User: The target is the ribosomal protein L7/L12 C-terminal domain-containing protein from Burkholderia ubonensis.

Target sequence: MRALRRYTDCFNHNRTQIMEKMTSEQRRARILELQTELNRLRAEELIELGTEVDYKLVMSECRELVQKGDRVKAVNHYRLKTGSGLREAYDVMQQFA

Starting minibinder: MSEVERFYRAAFAGLGVDPDRIDEAVRLAERDDMEEVRDIVADSKEADGDPELGEVAIEIMRETAGDFLAAVDEGDEERADALLEARLRRLDQ

A model of the two together, with the target as the first chain:
């Protein structure tokens, strides 16, 4: 009786250590991290398959938009064409100021 | 659910708005009550607590919503679906 309970506790303890629980906030943050990494890997796969983003063309198009005063459109154009996040796109467009 | 609600819900989720606040943000955006939407968006993952990025995100969202509604009004289902799909794909990745 006592030996069986000790084995069960030991087994559950090992399983619990392997499957550490997350708070709701930790889970949400982890989901966002995984989504971001998935996007990066997909972009790398597209490059490997020869479907490459023409960054020179995209930058030229974005520079024209910024020069016309359409910075917000330039930010959105860059993120849609390159798959980057908002902060990266915003920072890149600041280079044309 | 309306197409406008579907668009805004996808847009807020794509920005990483707190899931508990998305229903509120969608309702506010539908009423054009952008003052409180601005606060919600500024705290989103993509804006990272930066009010300037939050303003950019709001403007992008309003322009894209306008483009989506124009496509729907013109009957351009391919363009409307593309605008919505771009938002949904970023979320589902």
């Amino acid at each position: 009786m006592r030996a069986l309970r000790r084995y069960t506790d030991c087994f559950n303890h090992n399983r619990t250590q392997i499957m550490e629980k997350m708070t709701s906030e930790q889970r949400r943050a982890r989901i966002l991290e995984l989504q971001t990494e998935l996007n990066r890997l997909r972009a790398e796969e597209l490059i490997e398959l020869g479907t490459e983003v023409d960054y020179k063309l995209v930058m030229s198009e974005c520079r024209e938009l910024v020069q016309k005063g359409d910075r917000v459109k330039a930010v959105n154009h860059y993120r849609l064409k390159t798959g980057s996040g908002l902060r990266e796109a915003y920072d890149v467009m600041q280079q044309f100021a | 659910m309306s197409e406008v609600e579907r668009f805004y819900r996808a847009a807020f989720a794509g920005l990483g708005v707190d899931p508990d606040r998305i229903d509120e943000a969608v309702r506010l955006a539908e009423r054009d009550d952008m003052e409180e939407v601005r606060d919600i968006v500024a705290d989103s993952k993509e804006a990272d607590g930066d009010p300037e990025l939050g303003e950019v995100a709001i403007e992008i969202m309003r322009e894209t919503a306008g483009d989506f509604l124009a496509a729907v009004d013109e009957g351009d289902e391919e363009r409307a679906d593309a605008l919505l799909e771009a938002r949904l794909r970023r979320l589902d990745q």

All structures and binding outcomes here are computed by a model, not measured.

What do binder mutations A57V and R87Q do in the first step?

Expert: Binder A57 grazes target L86, and binder R87 sits near another positive charge, target R79. The variant ranks lower than the start, which stays the best design so far. The model cannot place it reliably, so the cause is unclear.

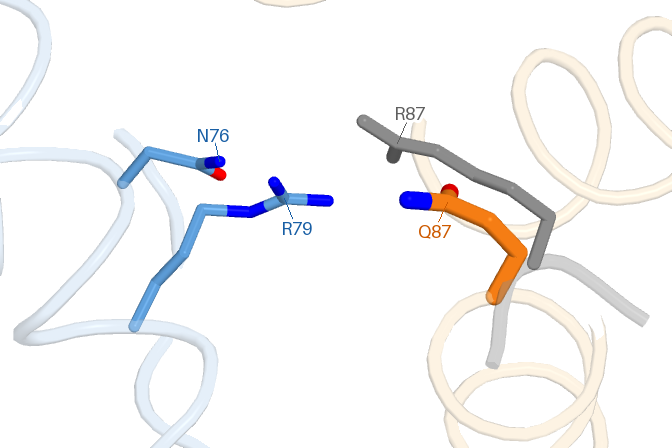
R87Q near target N76 and R79, with the old side chain gray, the new one orange and target residues blue. Throughout, dashed lines are the polar contacts of just the one model drawn; only those that persist from model to model count as bonds in the text.

User: What about A47W with Q93N?

Expert: Binder A47 brushes target R87, while Q93, at the binder's tip, hydrogen-bonds to and rests on target N39. Predicted affinity is lower, with no dependable binding pose. Tryptophan may crowd the loop, or the shorter asparagine may fall short of its partner.

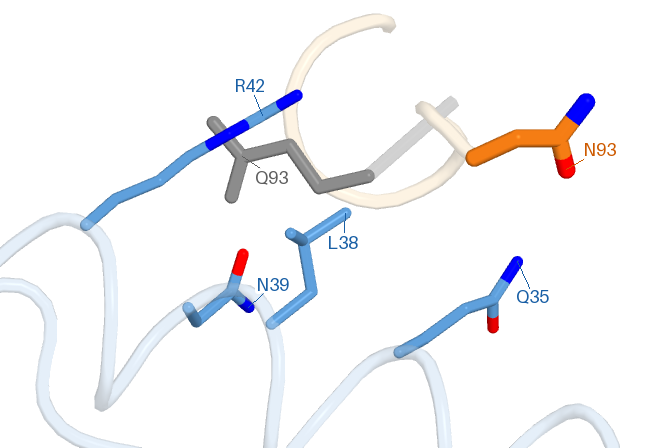
Q93N overlaid on the earlier pose, with target Q35, L38, N39 and R42.

User: And A11I with Q93R?

Expert: Binder A11 has no steady target contact, and Q93 again starts against target N39. This pair ranks higher and becomes the best design so far. The binder shifts, and R93 now lies against target G83, while I11 stays off the interface. Binder E46 gains a salt bridge to target R79, and binder R90 packs against that same arginine. The new placement may explain the gain, but neither mutation can be credited alone.

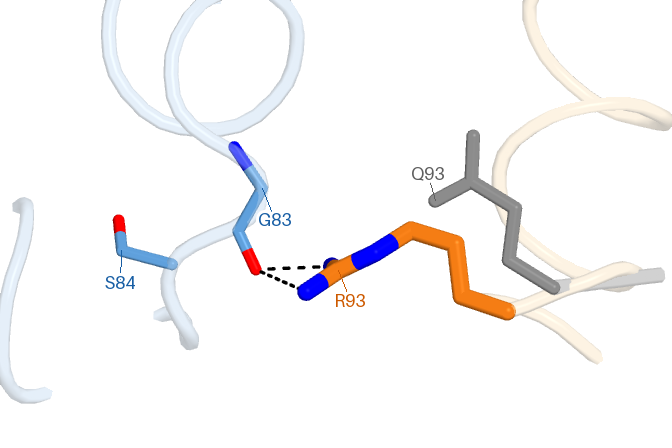
Q93R near target G83 and S84, with the old binder overlaid on the new pose.

User: How do D50Q and L53Y fare?

Expert: Binder D50 forms a salt bridge with target R87, and binder L53 nestles against target L86, R87 and Y90. The variant is far inferior by the score and has no reliable pose. Glutamine gives up the charge pairing, and tyrosine may be too large for the leucine's space.

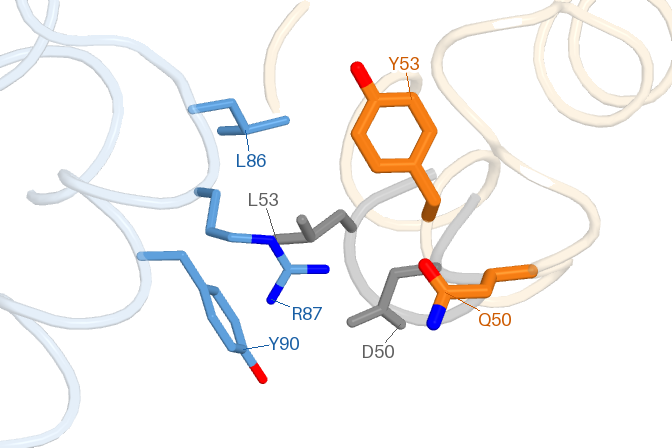
L53Y and D50Q overlaid on the earlier pose, with target L86, R87 and Y90.

User: What does R87Q do by itself?

Expert: Binder R87 still faces the like charge of target R79. Replacing it is expected to help, and the mutation is kept. Q87 only skims target L80, so the benefit probably comes from removing repulsion. That points to A57V as the trouble in the first step, although the background has changed since.

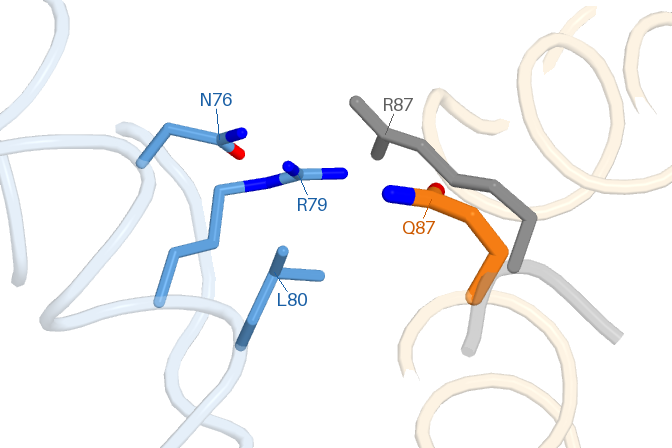
R87Q with target N76, R79 and L80.

User: Next, L15R and I60E?

Expert: Binder L15 lightly touches target R79, and binder I60 packs against target N76. Predicted affinity is much lower, and the model finds no convincing placement. Arginine would put a positive charge back beside target R79, while glutamate may bury a charge where a hydrophobic side chain fits.

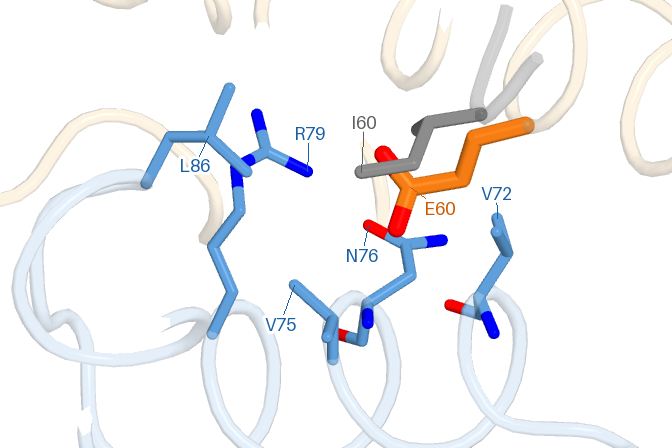
I60E overlaid on the earlier pose, with target V72, V75, N76, R79 and L86.

User: What happens with A29M and V41L?

Expert: Neither residue, in the binder's second and third helices, steadily touches the target. The design is superior by the score, so both mutations carry forward. The new side chains also stay off the target, and binder E46 loses its salt bridge to target R79. Contacts do not explain the gain; better packing inside the binder is one possibility.

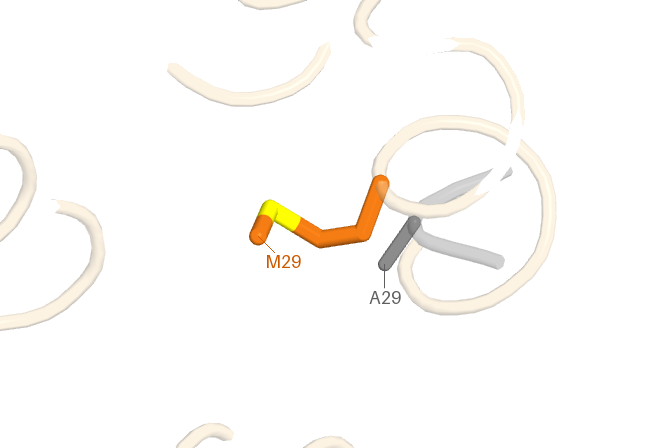
A29M, with no target residue close enough to draw.

User: And A82E with R90S?

Expert: Binder A82 makes no lasting contact. Binder R90 packs on target R79 and L80 and hydrogen-bonds to the backbone of R79 and S84, but its charge lies close to R79's. The ranking is about level, so the best design so far stands. In a shifted pose, S90 rests on target L80 and E82 remains free. Binder L15 and Q87 engage target R79, and E46 meets target G85, while binder G14 loses a backbone hydrogen bond to R79 and E63 leaves target V72. Gains and losses may cancel.

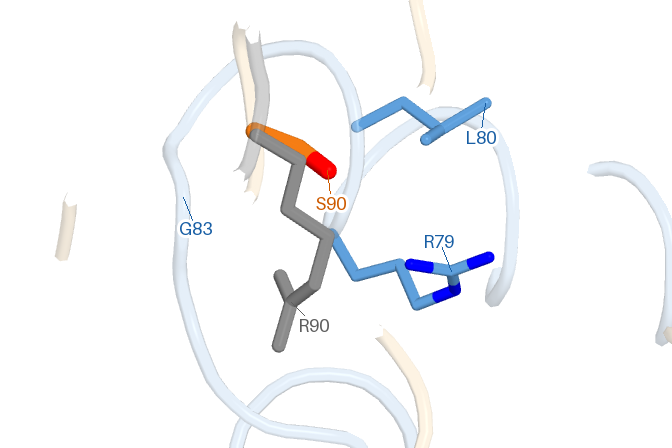
R90S near target R79, L80 and G83, with the old binder overlaid on the new pose.

User: What if R90S comes with E36D, E59R and T64N?

Expert: Besides R90's contacts around target R79, binder E59 lies on target V72 and T64 hydrogen-bonds to target N76; E36 has no steady partner. Predicted affinity is higher, and all four mutations enter the best design so far. S90 packs on target L80, R59 still covers V72, N64 just reaches N76, R79 and L80, and D36 stays clear.

Binder L15 settles onto target R79, and E46 adds packing on target G85 and a hydrogen bond to the target R87 backbone. The G14 bond and E63's contact with V72 disappear again. Less positive charge beside R79 may contribute, but the previous step suggests R90S is not the whole explanation.

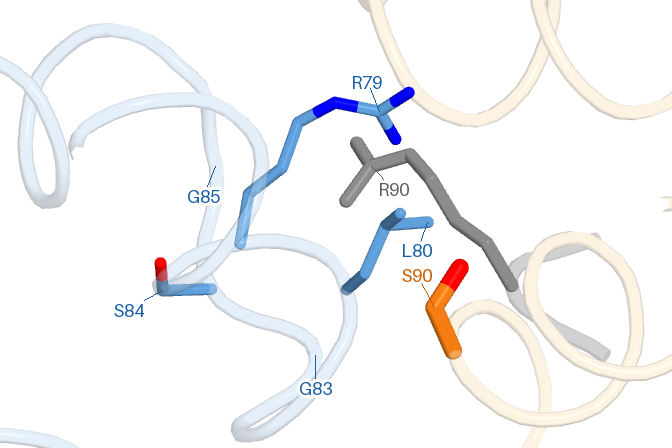
R90S with target R79, L80, G83, S84 and G85.

User: How about Q87T?

Expert: Binder Q87 now hydrogen-bonds to target R79. The mutation is expected to hurt badly, and no trustworthy pose emerges. Threonine is shorter and branches near the backbone, so it may miss R79 or disturb its own helix.

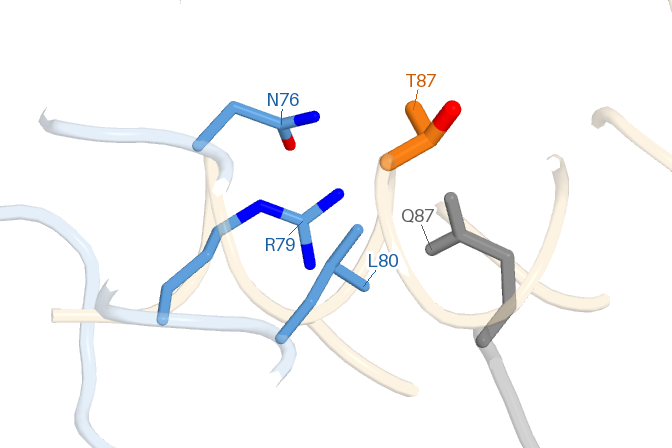
Q87T overlaid on the earlier pose, with target N76, R79 and L80.

User: What about the reversions R59E and N64T?

Expert: Binder R59 rests on target V72, and N64 grazes target N76, R79 and L80. Reverting them ranks lower. Yet E59 still packs on V72, T64 regains its hydrogen bond to N76, and binder E63 adds packing on target K73. The predictions therefore prefer R59 and N64 as a pair, for reasons the contacts do not reveal.

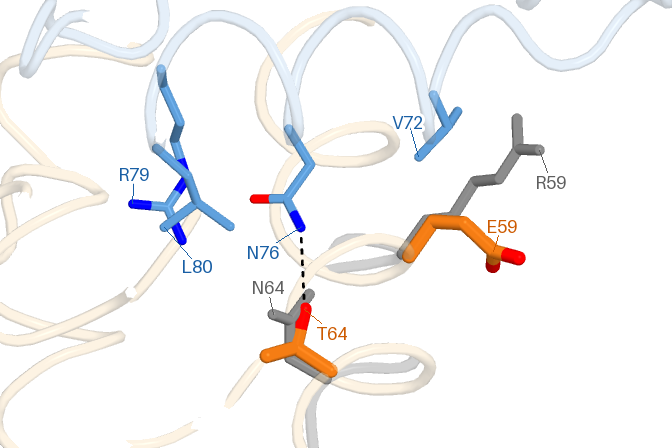
N64T and R59E with target V72, N76, R79 and L80.

User: And L15M, E46L, Q87N and S90T together?

Expert: Binder L15 and Q87 hold target R79, and S90 lies on target L80. Binder E46 packs on target G85 and L86 and hydrogen-bonds to the backbone of target L86 and R87. The combination ranks far lower. The binder moves: M15 loses contact, L46 keeps only packing on L86, and binder R93 leaves target G83.

N87 and T90 both hydrogen-bond to target R79, T90 also meets target G83, S84 and L86, and binder I60 and E63 gain packing. These additions apparently cannot replace what is lost, perhaps above all E46's hydrogen bonds.

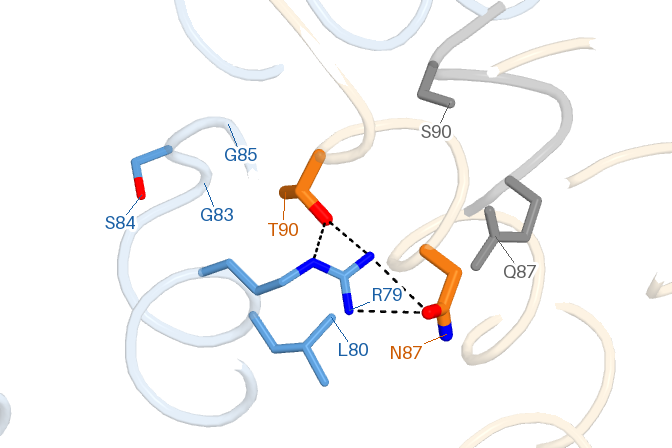
S90T and Q87N near target R79, L80 and G83, with the old binder overlaid on the new pose.

User: What does L15W do alone?

Expert: Binder L15 lies against target R79. With tryptophan, predicted affinity is far lower and the placement becomes uncertain. An aromatic ring can stack on arginine, but this one is probably too bulky for the space.

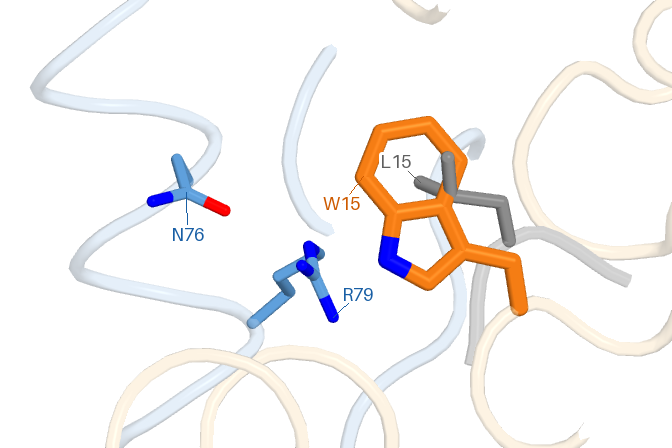
L15W overlaid on the earlier pose, with target N76 and R79.

User: How do the reversions S90R and R93Q compare?

Expert: Binder S90 touches target L80, while R93 packs on target V53, T82 and G83 and hydrogen-bonds to the K81 backbone. The variant is inferior by the score. Q93 makes only a hydrogen bond to the target G83 backbone, and R90 contacts target R79, L80 and S84, restoring the like-charge pairing. Binder G14 bonds to R79 again and D48 gains a salt bridge to target R87, but L15's packing and E46's two newer contacts go. Repulsion and a looser tip could both contribute.

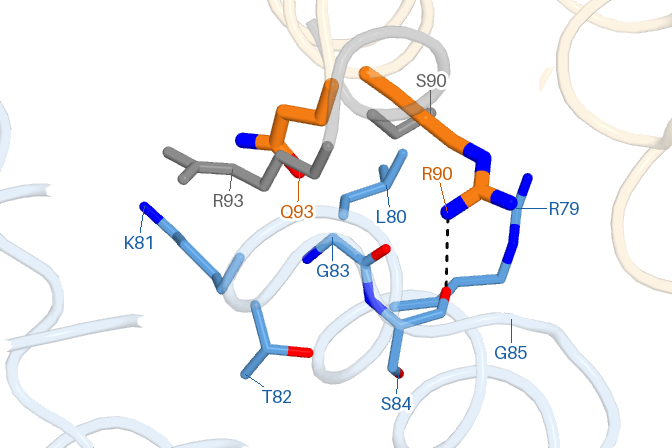
R93Q and S90R with target residues R79 through G85.

User: What about G14D and I60L?

Expert: Binder G14 sits at the edge of target R79, and I60 packs against target N76. The design ranks much lower. D14 does form a salt bridge with R79, L60 packs on N76 and R79, and binder E63 returns to target V72. However, binder L15 loses R79, and E46 loses target G85 and the target R87 backbone. Engaging R79 this way may displace more useful contacts.

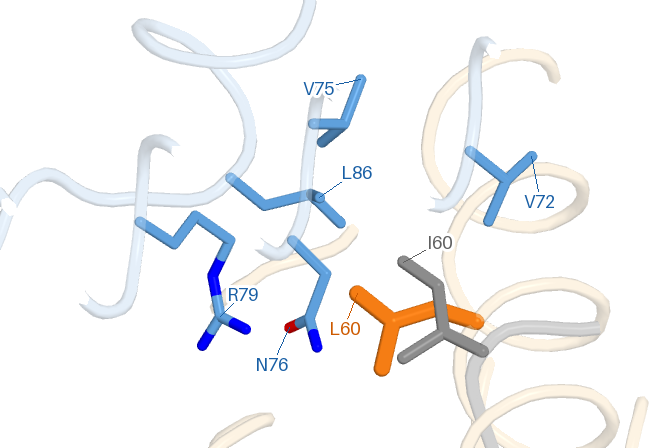
I60L with target V72, V75, N76, R79 and L86.

User: And E46K with S90L?

Expert: Binder E46 grips the target's G85 to R87 stretch, and S90 rests on target L80. These mutations are expected to hurt severely, and the model settles on no pose. Lysine cannot accept hydrogen bonds from backbone NH groups as glutamate can, and leucine may crowd the serine's spot.

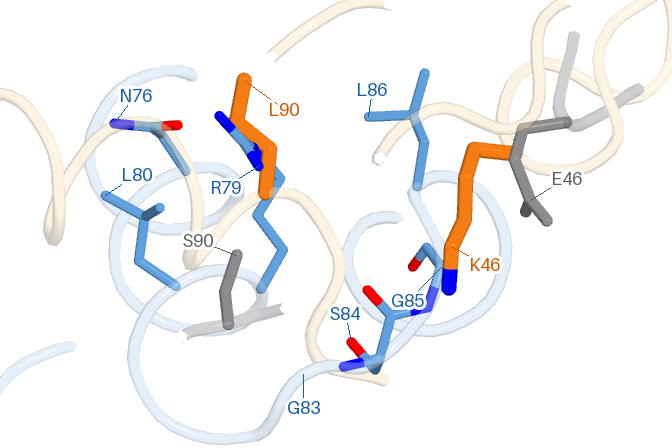
S90L and E46K overlaid on the earlier pose, with target R79, L80, G85 and L86.

User: What happens with E46D and R59H?

Expert: Binder E46 again starts on that stretch of target backbone, and R59 on target V72. Predicted affinity falls sharply, with no credible pose. Aspartate keeps the charge but is one carbon shorter, so reach may matter, although histidine could share the blame.

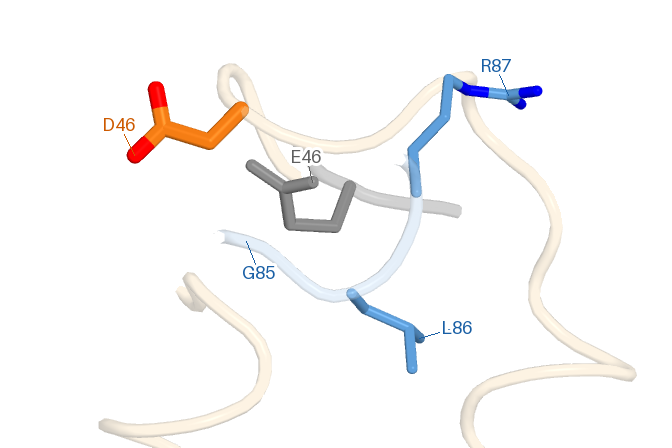
E46D overlaid on the earlier pose, with target G85, L86 and R87.

User: And E46L with R93Q?

Expert: Binder E46 holds target G85 to R87, and R93 spans target V53 and K81 to G83. The result is far inferior by the score. In a shifted pose, L46 has only a hydrogen bond from its own backbone to target R87, and Q93 hardly reaches target G85. Binder V56 gains packing on target V75, but E63 loses its salt bridge to target K73. Weakening two anchors at once probably lets the binder slide.

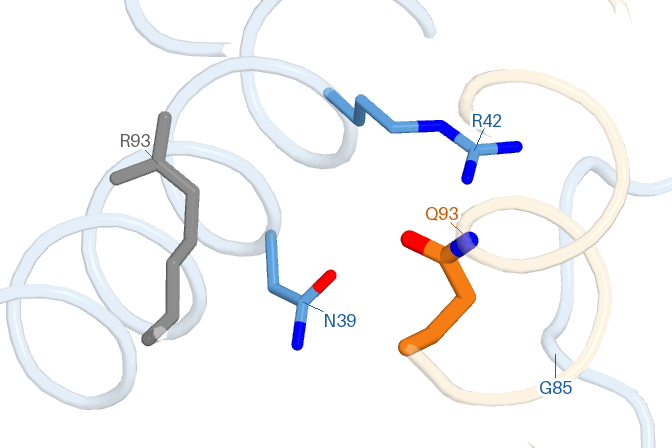
R93Q near target N39, R42 and G85, with the old binder overlaid on the new pose.

User: Which design comes out best, and what does this target want?

Expert: The ninth step's design is best overall, ranking far higher than the start with a confidently predicted interface. It carries A11I, A29M, E36D, V41L, E59R, T64N, R87Q, R90S and Q93R.

Final sequence: MSEVERFYRAIFAGLGVDPDRIDEAVRLMERDDMEDVRDILADSKEADGDPELGEVAIRIMRENAGDFLAAVDEGDEERADALLEAQLRSLDR

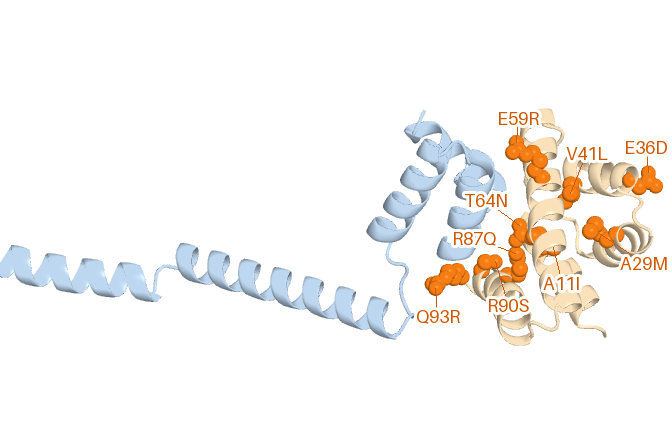
The final complex, with the target pale blue, the binder pale orange and side chains that differ from the start as orange spheres.

The predictions favor glutamate at binder position 46, long enough to hydrogen-bond to the backbone of target L86 and R87. Every variant replacing it ranks far lower, though each carries other mutations. Around target R79, they favor neutral side chains: leucine at binder 15 for packing, glutamine at 87 for a hydrogen bond, and a small serine at 90 against target L80. A long arginine at binder 93 reaches target V53 and K81 to G83.

The rest of the modelled interface uses acidic binder D50 and E63 to pair with target R87 and K73. Binder E52 hydrogen-bonds to target Y90, and aliphatic L53 and V56 pack against it. Binder I60 lies on target N76, and R59, preferred together with N64, covers target V72.

The predictions argue against positive charge beside target R79, tryptophan at binder 15 and threonine at binder 87. They also disfavor trading the contacts of E46, D50 or L53 for new ones, since an added salt bridge or hydrogen bond here often accompanies lower predicted affinity.